Researcher: The target is a phage gp6-like head-tail connector protein from a Candidatus Falkowbacteria bacterium: MGTYISQSDVENVFGEDNVLVWSDLDASDSVDATRIATGIATAEEDVENRFRDGDYAIPFSSALSTIKDWCAKLAGLWLYECRPKRDSDTDDEYYAKMREQVDVDIDAYTSGQRRLNLTRADSGSPRAPVVV

The starting nanobody, numbered sequentially along its chain, is: QVQLQESGGGLVQAGGSLRLSCAASGSLSNVIYMGWYRQAPGKQRELVAAIFSNGLIVYANSVKGRFTISRDNAANTVYLQMNSLKPEDTAVYYCNVYKLGPRYRYEQYWGQGTQVTVSS

Here is the predicted structure of the unmutated complex.
């Protein structure tokens, strides 16, 4: 279980079958909980690193639906990228666009163009005013 | 531009112990995790253990309770203590660094691998 999301959050975005297939390196027909936990932890660290030393306290003060959505998408995309090597898959372009959309959406918040309702990193660090 | 040097592999009897080391050098900013993967003949490379920059540790179920990952941040070195080794642990073990590169692209770096062979 991650800090912000769980396996079910990833499954809600990508479906249980995809999470099973992408995590199952040995073709055991079962999810690999270690692979899923690694993907979740990678995604959560990725998102936190993007916001580190910025406007918000890290760890985030709550698991807003926006934070959870980013983490779930990035975790499932990690599982897809690291999935067992099998015959060609025509979904690569679709998932590349999903990743790009997540990156753009996060950038809107890290740049200050949009705001999260979270505890601020206000421990004496200088910063520009937030633009609303 | 991360260089990884593994050591500590070898031949050991079942029930024995080995300690693997991996020294990292180069551009180590924005590391997500450092860890160990292994690859047995005819199998895909699988995660054994990872230690994340926030201190979270993940183990494969097959090694949980027997293997311990640790990190010396000053030396940029990760260790894998392998106890109660089984023949099923026989594999090439690879050190891995997973980091966030420019424009949020993930970068992975691998060591050359060290053979661990567990005889019955």
């Amino acid at each position: 279980m991650g800090t912000y999301i769980s396996q079910s959050d990833v499954e809600n975005v990508f479906g249980e079958d995809n999470v099973l297939v992408w995590s199952d390196l040995d073709a055991s027909d079962s999810v690999d909980a270690t692979r899923i936990a690694t993907g979740i932890a990678t995604a959560e660290e990725d998102v936190e690193n993007r916001f580190r030393d910025g406007d918000y306290a890290i760890p985030f003060s709550s698991a807003l639906s926006t934070i959870k959505d980013w983490c779930a998408k990035l975790a499932g995309l990690w599982l897809y990228e690291c999935r067992p090597k099998r015959d060609s898959d025509t979904d690569d372009e679709y998932y590349a666009k999903m990743r790009e959309q997540v990156d753009v959406d996060i950038d809107a918040y890290t740049s200050g163009q949009r705001r999260l309702n979270l505890t601020r990193a206000d421990s004496g660090s200088p910063r520009a005013p937030v633009v609303v | 531009q991360v260089q990884l040097q593994e050591s500590g592999g070898g031949l050991v009897q079942a029930g024995g112990s080995l300690r693997l080391s991996c020294a990292a050098s180069g551009s180590l900013s924005n590391v997500i995790y450092m860890g160990w993967y292994r690859q047995a003949p005819g199998k895909q490379r699988e995660l054994v253990a990872a230690i994340f920059s926030n201190g979270l540790i993940v183990y494969a179920n097959s090694v949980k309770g027997r293997f311990t990952i640790s990190r010396d941040n000053a030396a940029n070195t990760v260790y894998l203590q392998m106890n109660s080794l089984k023949p099923e642990d026989t594999a090439v073990y690879y050190c891995n660094v997973y980091k966030l590169g420019p424009r949020y692209r993930y970068e992975q770096y691998w060591g050359q691998g060290t053979q661990v062979t567990v005889s019955s």

Modeller: All structures and binding outcomes here come from computed models of the complex, not from measurements.

Researcher: What does S53H+Y106E do to the nanobody in the first round?

Modeller: S53 in CDR2 grazes target E45. Y106 in CDR3 rests against target T42, D46, W78 and R99 and hydrogen-bonds to D46. Predicted affinity decreases, so the starting design remains the template for further changes. The variant has no reliable pose, but glutamate plausibly sacrifices ring packing and repels D46.

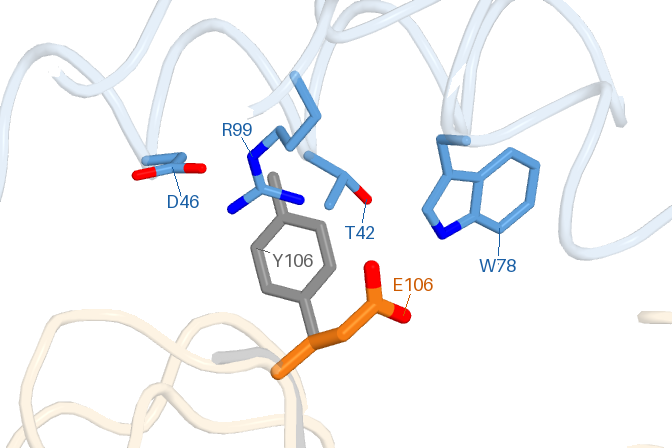
Y106E is overlaid on the template's pose, with the old side chain gray, the new one orange, and target T42, D46, W78 and R99 blue. These views use one predicted model apiece and draw its polar contacts as dashes; the text follows the consensus of the predictions, so the two can differ.

Researcher: What about Y33L+Y106D?

Modeller: Y33 in CDR1 lightly touches target T38, T42 and W78, while binder Y106 has the contacts just described. The pair is predicted to destabilize the complex and is dropped. Its pose is uncertain. An acid beside target D46 is again suspect, though the leucine may contribute.

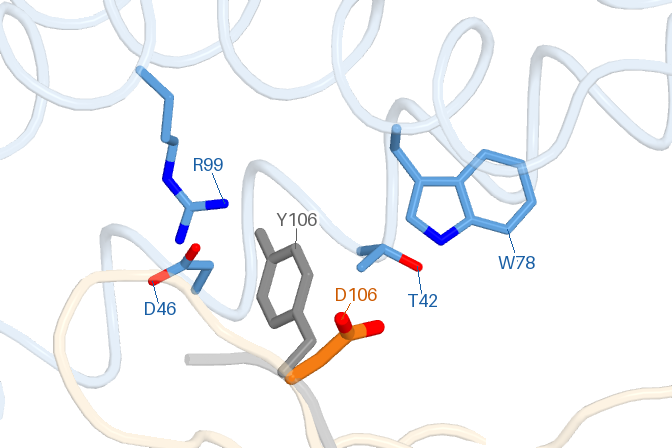
Y106D is superimposed on the template's pose beside target T42, D46, W78 and R99.

Researcher: How does V58I+L100Y fare?

Modeller: V58 in CDR2 brushes target T34 and T38, and L100 in CDR3 just reaches target D46. Predicted affinity decreases, and the template stays. No dependable pose emerges. Tyrosine might crowd the surface near D46, but this round cannot separate the two changes.

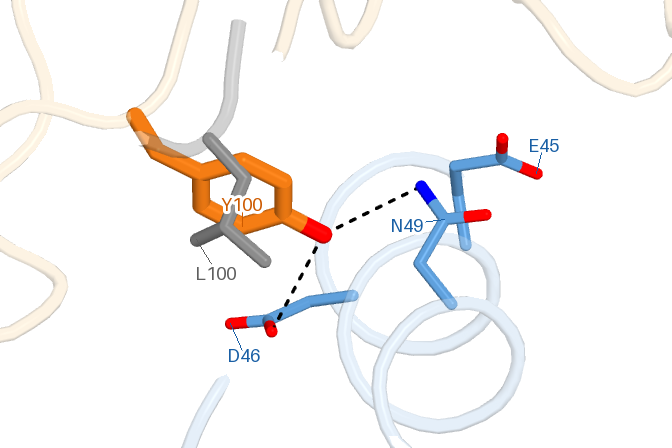
L100Y is shown with target E45, D46 and N49.

Researcher: And V31I+Y104G?

Modeller: V31 in CDR1 skims target E45 and N49. Y104 in CDR3 lies against target R50, D103 and D107, hydrogen-bonds to D107, and has a backbone hydrogen bond with target R99. The combination is predicted to destabilize the complex and is set aside. Without a trustworthy pose, neither change can be singled out.

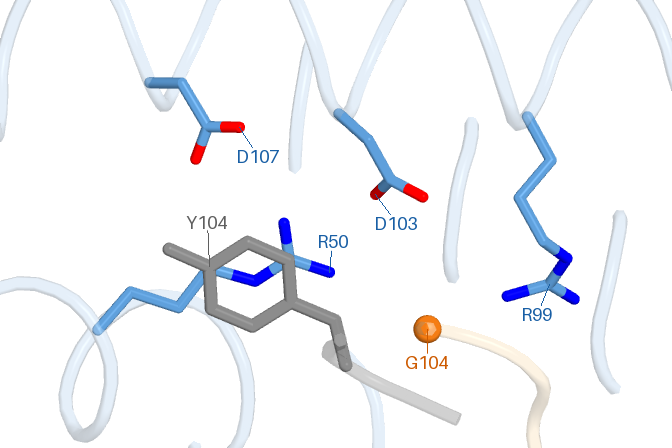
Y104G appears among target R50, R99, D103 and D107.

Researcher: What happens with Y98P?

Modeller: Y98 in CDR3 contacts target T42 and W78, with a hydrogen bond to the latter. Predicted affinity decreases, so the template keeps tyrosine. The new contacts are unresolved, but proline restricts the backbone and lacks an amide hydrogen, which could distort the base of the loop.

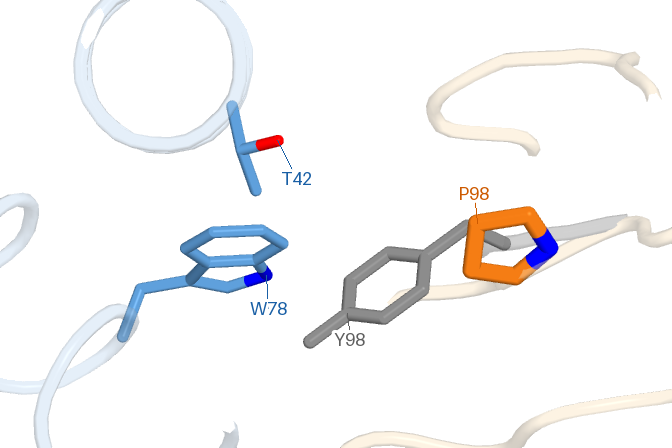
Y98P is laid onto the template's pose next to target T42 and W78.

Researcher: What does V58I do alone?

Modeller: The valine makes only glancing contact with target T34 and T38. Predicted affinity increases, and V58I enters the template. Isoleucine settles against target A37, so its extra carbon probably fills a small hydrophobic gap. This also points to L100Y as the liability in the earlier pair.

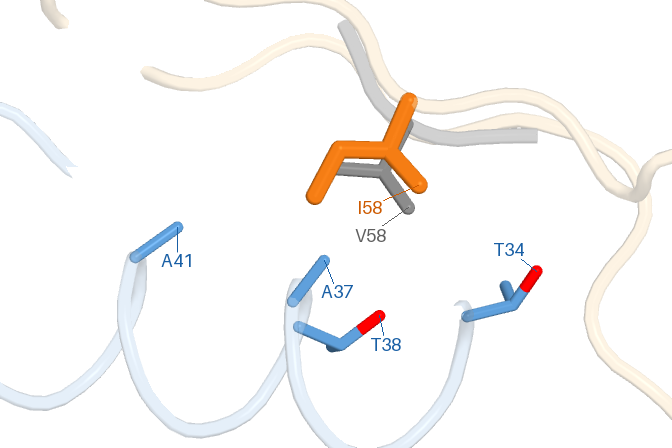
V58I is shown beside target T34, A37, T38 and A41.

Researcher: How about Y106L on this template?

Modeller: Here Y106 touches target T42, D46 and W78 and hydrogen-bonds to D46. Leucine is predicted to destabilize the complex and is not kept. Its placement is uncertain. Since an uncharged replacement also loses, the site probably favors tyrosine's ring and hydroxyl, beyond simply disfavoring acids.

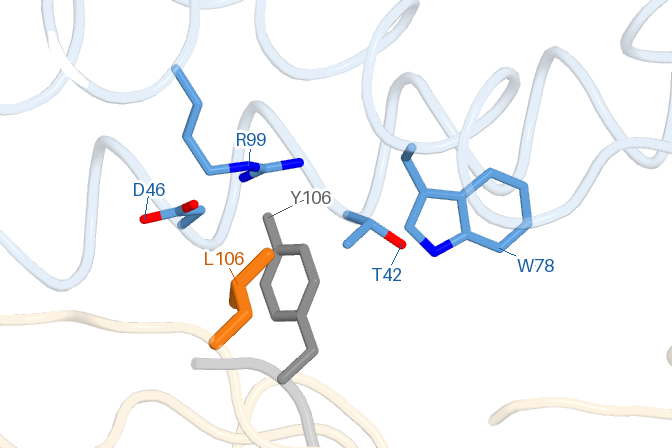
Y106L appears with target T42, D46, W78 and R99.

Researcher: What follows from I32Y+Y33N, both in CDR1?

Modeller: I32 sits against target T42 and E45, while Y33 grazes target T38 and T42. Predicted affinity decreases sharply, leaving the template as it is. There is no reliable pose to inspect. Crowding at binder position 32, loss of the ring at 33, or both could be responsible.

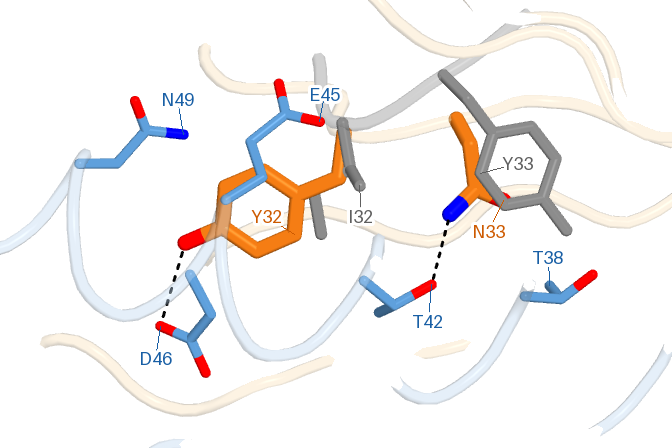
I32Y+Y33N is shown facing target T38, T42, E45, D46 and N49.

Researcher: And Q108E?

Modeller: Q108 in CDR3 has no persistent contact with the target. The change is predicted to stabilize the complex and joins the template. Glutamate has no steady partner at this stage either, so the contacts do not explain the gain. Longer-range electrostatics is one possibility.

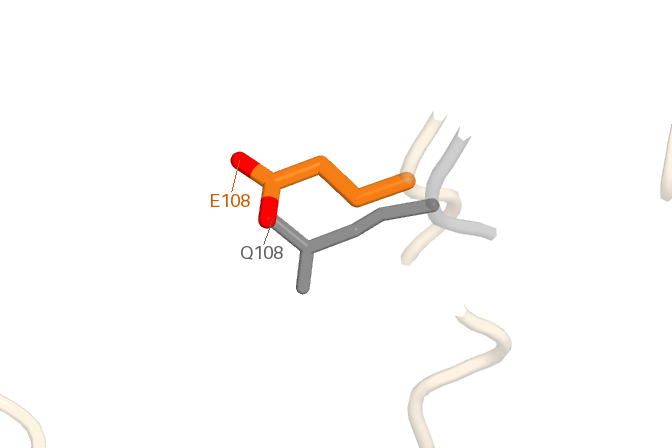
Q108E is shown with no target residue near enough to draw.

Researcher: What does Y98V+Y104G do?

Modeller: Y98 contacts target T42 and W78 and hydrogen-bonds to W78. Y104 lies against target R50 and D103, with a backbone hydrogen bond to target R99. Predicted affinity increases greatly, and both changes enter the template.

V98 still touches target W78, G104 keeps the backbone bond, and the nanobody shifts. Binder Y33 now meets target W78, while framework Y37 rests on target L25 and hydrogen-bonds to target R35. Binder I58 and L100 lose their packing against target A37 and D46, respectively. Removing two bulky rings may let the nanobody seat itself better, though this round credits only the pair. Y104G also belongs to an earlier losing pair, so the accompanying changes appear to matter.

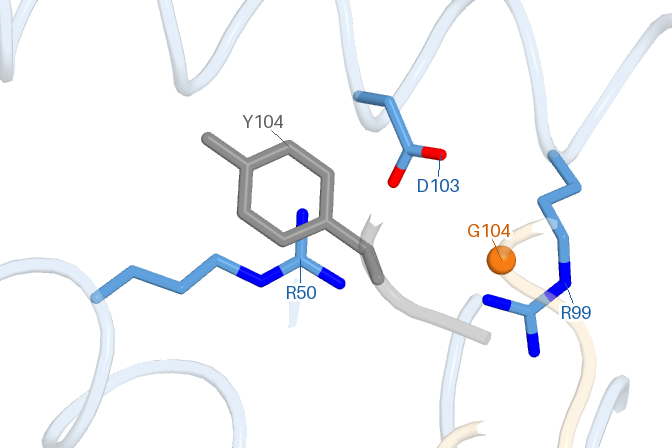
Y104G is shown near target R50, R99 and D103.

Researcher: What comes of I32N?

Modeller: I32 still leans on target T42 and E45. Predicted affinity is essentially unchanged, and the template retains isoleucine. Asparagine keeps the T42 contact and hydrogen-bonds to target D46, while binder S53 gains a backbone hydrogen bond with target E45. These bonds may just offset the lost packing and the cost of taking a polar group out of water.

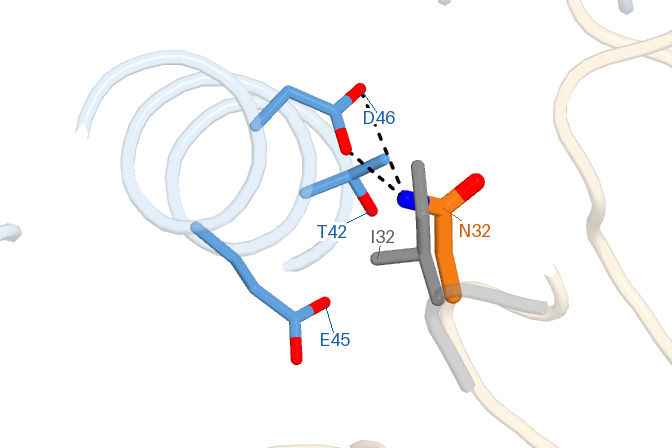
I32N appears beside target T42, E45 and D46.

Researcher: And I32V?

Modeller: The starting contacts are again target T42 and E45. Valine is predicted to destabilize the complex, so isoleucine stays. The shorter side chain packs only against T42. It seems to give up the E45 contact, as asparagine does, without offering a hydrogen bond in return.

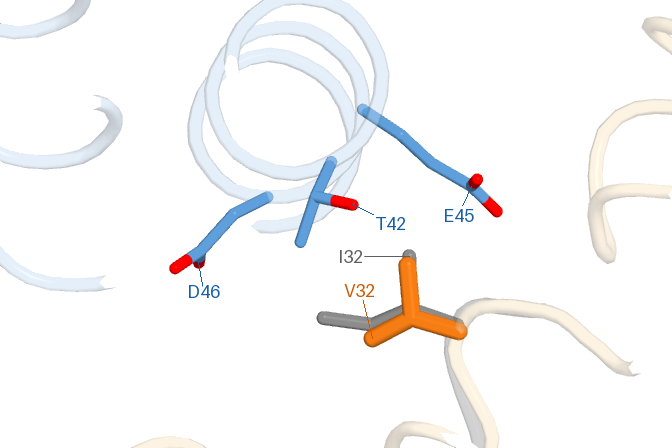
I32V appears beside target T42, E45 and D46.

Researcher: What happens when V98Y restores the original residue?

Modeller: V98 rests against target W78. Predicted affinity decreases steeply, and the template keeps valine. The variant cannot be placed reliably, but the reversal shows that valine matters when binder position 104 is glycine. Tyrosine fits the earlier pose and is probably too bulky for the shifted one.

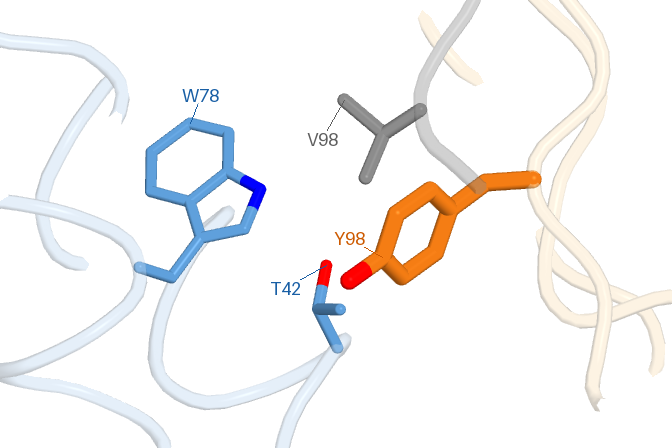
V98Y is shown with target T42 and W78.

Researcher: How does N54Y fare?

Modeller: N54 in CDR2 packs against target E45 and forms both backbone and side-chain hydrogen bonds with it. Tyrosine is predicted to destabilize the complex severely and is dropped. No clear pose results. A long aromatic side chain probably cannot reproduce the compact amide's bonding geometry.

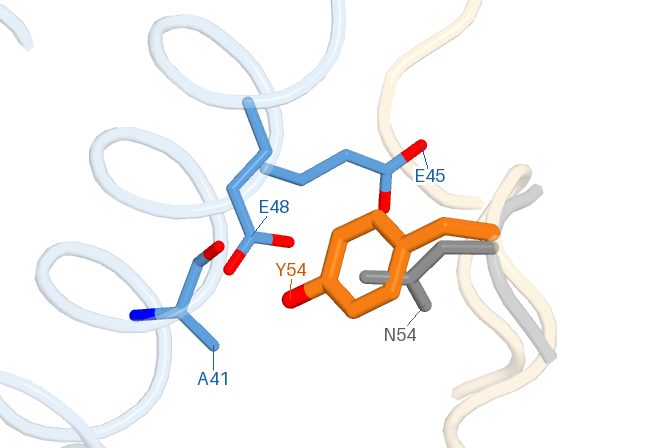
N54Y is overlaid on the template's pose near target A41, E45 and E48.

Researcher: What about Y33R+R105K?

Modeller: Y33 now lies against target T38 and W78, and R105 in CDR3 against target E81. Predicted affinity decreases markedly, so neither change is kept. The geometry is unresolved. Putting a charge in place of the ring beside W78 is the more drastic chemistry, but the lysine's share is unknown.

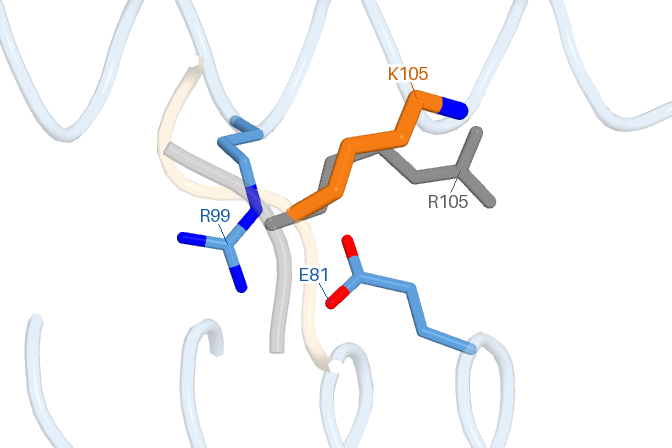
R105K is superimposed on the template's pose beside target E81 and R99.

Researcher: What does Y106D do by itself?

Modeller: Y106 contacts target T42, D46, W78 and R99, hydrogen-bonds to D46, and now has a backbone hydrogen bond with target E81. Aspartate is predicted to destabilize the complex greatly, and the template stands. Although the variant lacks a dependable pose, the result fits every other replacement here: each removes the ring and its hydroxyl, and the acids may also repel D46.

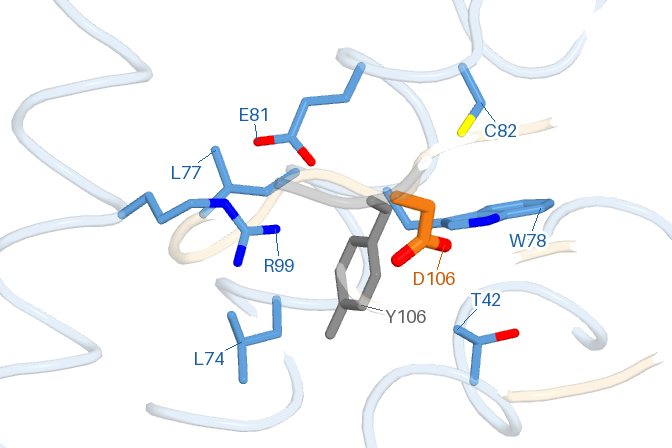
Y106D is laid onto the template's pose among target residues including T42, D46, W78, E81 and R99.

Researcher: And R105P?

Modeller: R105 leans against target E81. Predicted affinity holds about level, and arginine stays in the template. Proline only skims target E81 and R99, suggesting that the positive charge is dispensable or that a stiffer loop compensates. That tolerance makes Y33R the likelier problem in Y33R+R105K, without proving it.

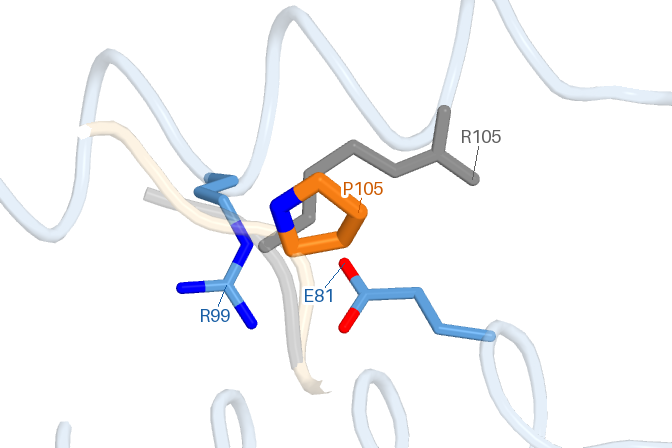
R105P is shown with target E81 and R99.

Researcher: What is the effect of G104A?

Modeller: G104 has a backbone hydrogen bond with target R99. Predicted affinity decreases sharply, so glycine remains. The alanine variant has no reliable pose. Since tyrosine makes that same bond in the earlier arrangement, the restriction probably belongs to the shifted pose, which may demand glycine's backbone angles or leave no room for a methyl group.

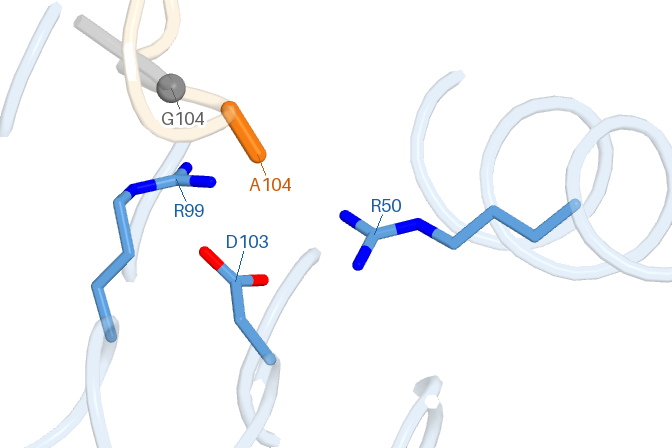
G104A is overlaid on the template's pose near target R50, R99 and D103.

Researcher: Which design is best overall?

Modeller: The one carrying V58I+Y98V+Y104G+Q108E, which has a confidently modelled interface and a predicted affinity far above that of the start: QVQLQESGGGLVQAGGSLRLSCAASGSLSNVIYMGWYRQAPGKQRELVAAIFSNGLIIYANSVKGRFTISRDNAANTVYLQMNSLKPEDTAVYYCNVVKLGPRGRYEEYWGQGTQVTVSS

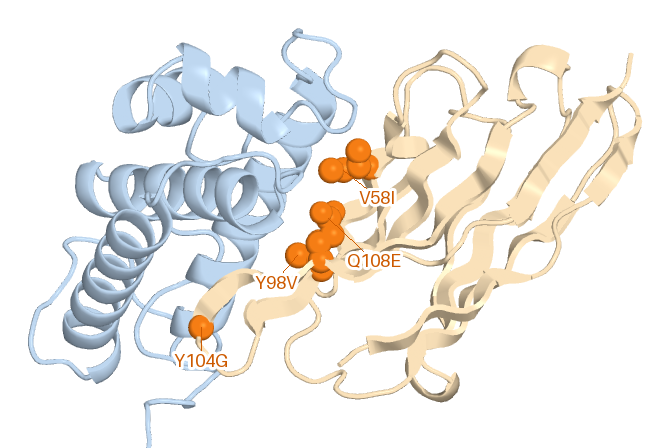
The whole final complex shows the target in pale blue and the nanobody in pale orange, with side chains that differ from the start as orange spheres.

Researcher: What does this target want from a binder?

Modeller: The predictions favor aromatic and compact hydrophobic side chains around target W78, supplied by binder Y33, V98 and Y106. They also favor hydrogen-bond donors facing the target's acidic helix: binder Y106 for target D46, and binder S53 and N54 for target E45. Binder I32 and F52 cover target T42, and asparagine is a comparable alternative at 32. Glycine is preferred at binder 104 alongside V98, while 105 tolerates proline.

The framework extends the modelled interface. Binder Y37, R45 and W110 surround target L25, binder R45 forms a salt bridge with target D26, and binder Q39 and Q44 hydrogen-bond to the same loop, though no round tests these positions. Binder E108 ends up in a salt bridge with target R35. Binder I58 is carried forward, but its value after the shift is untested.

In this arrangement, the predictions argue against tyrosine at binder 54 or 98, valine at 32, and even alanine at 104. They also disfavor every replacement tried for binder Y106, whether acidic or aliphatic.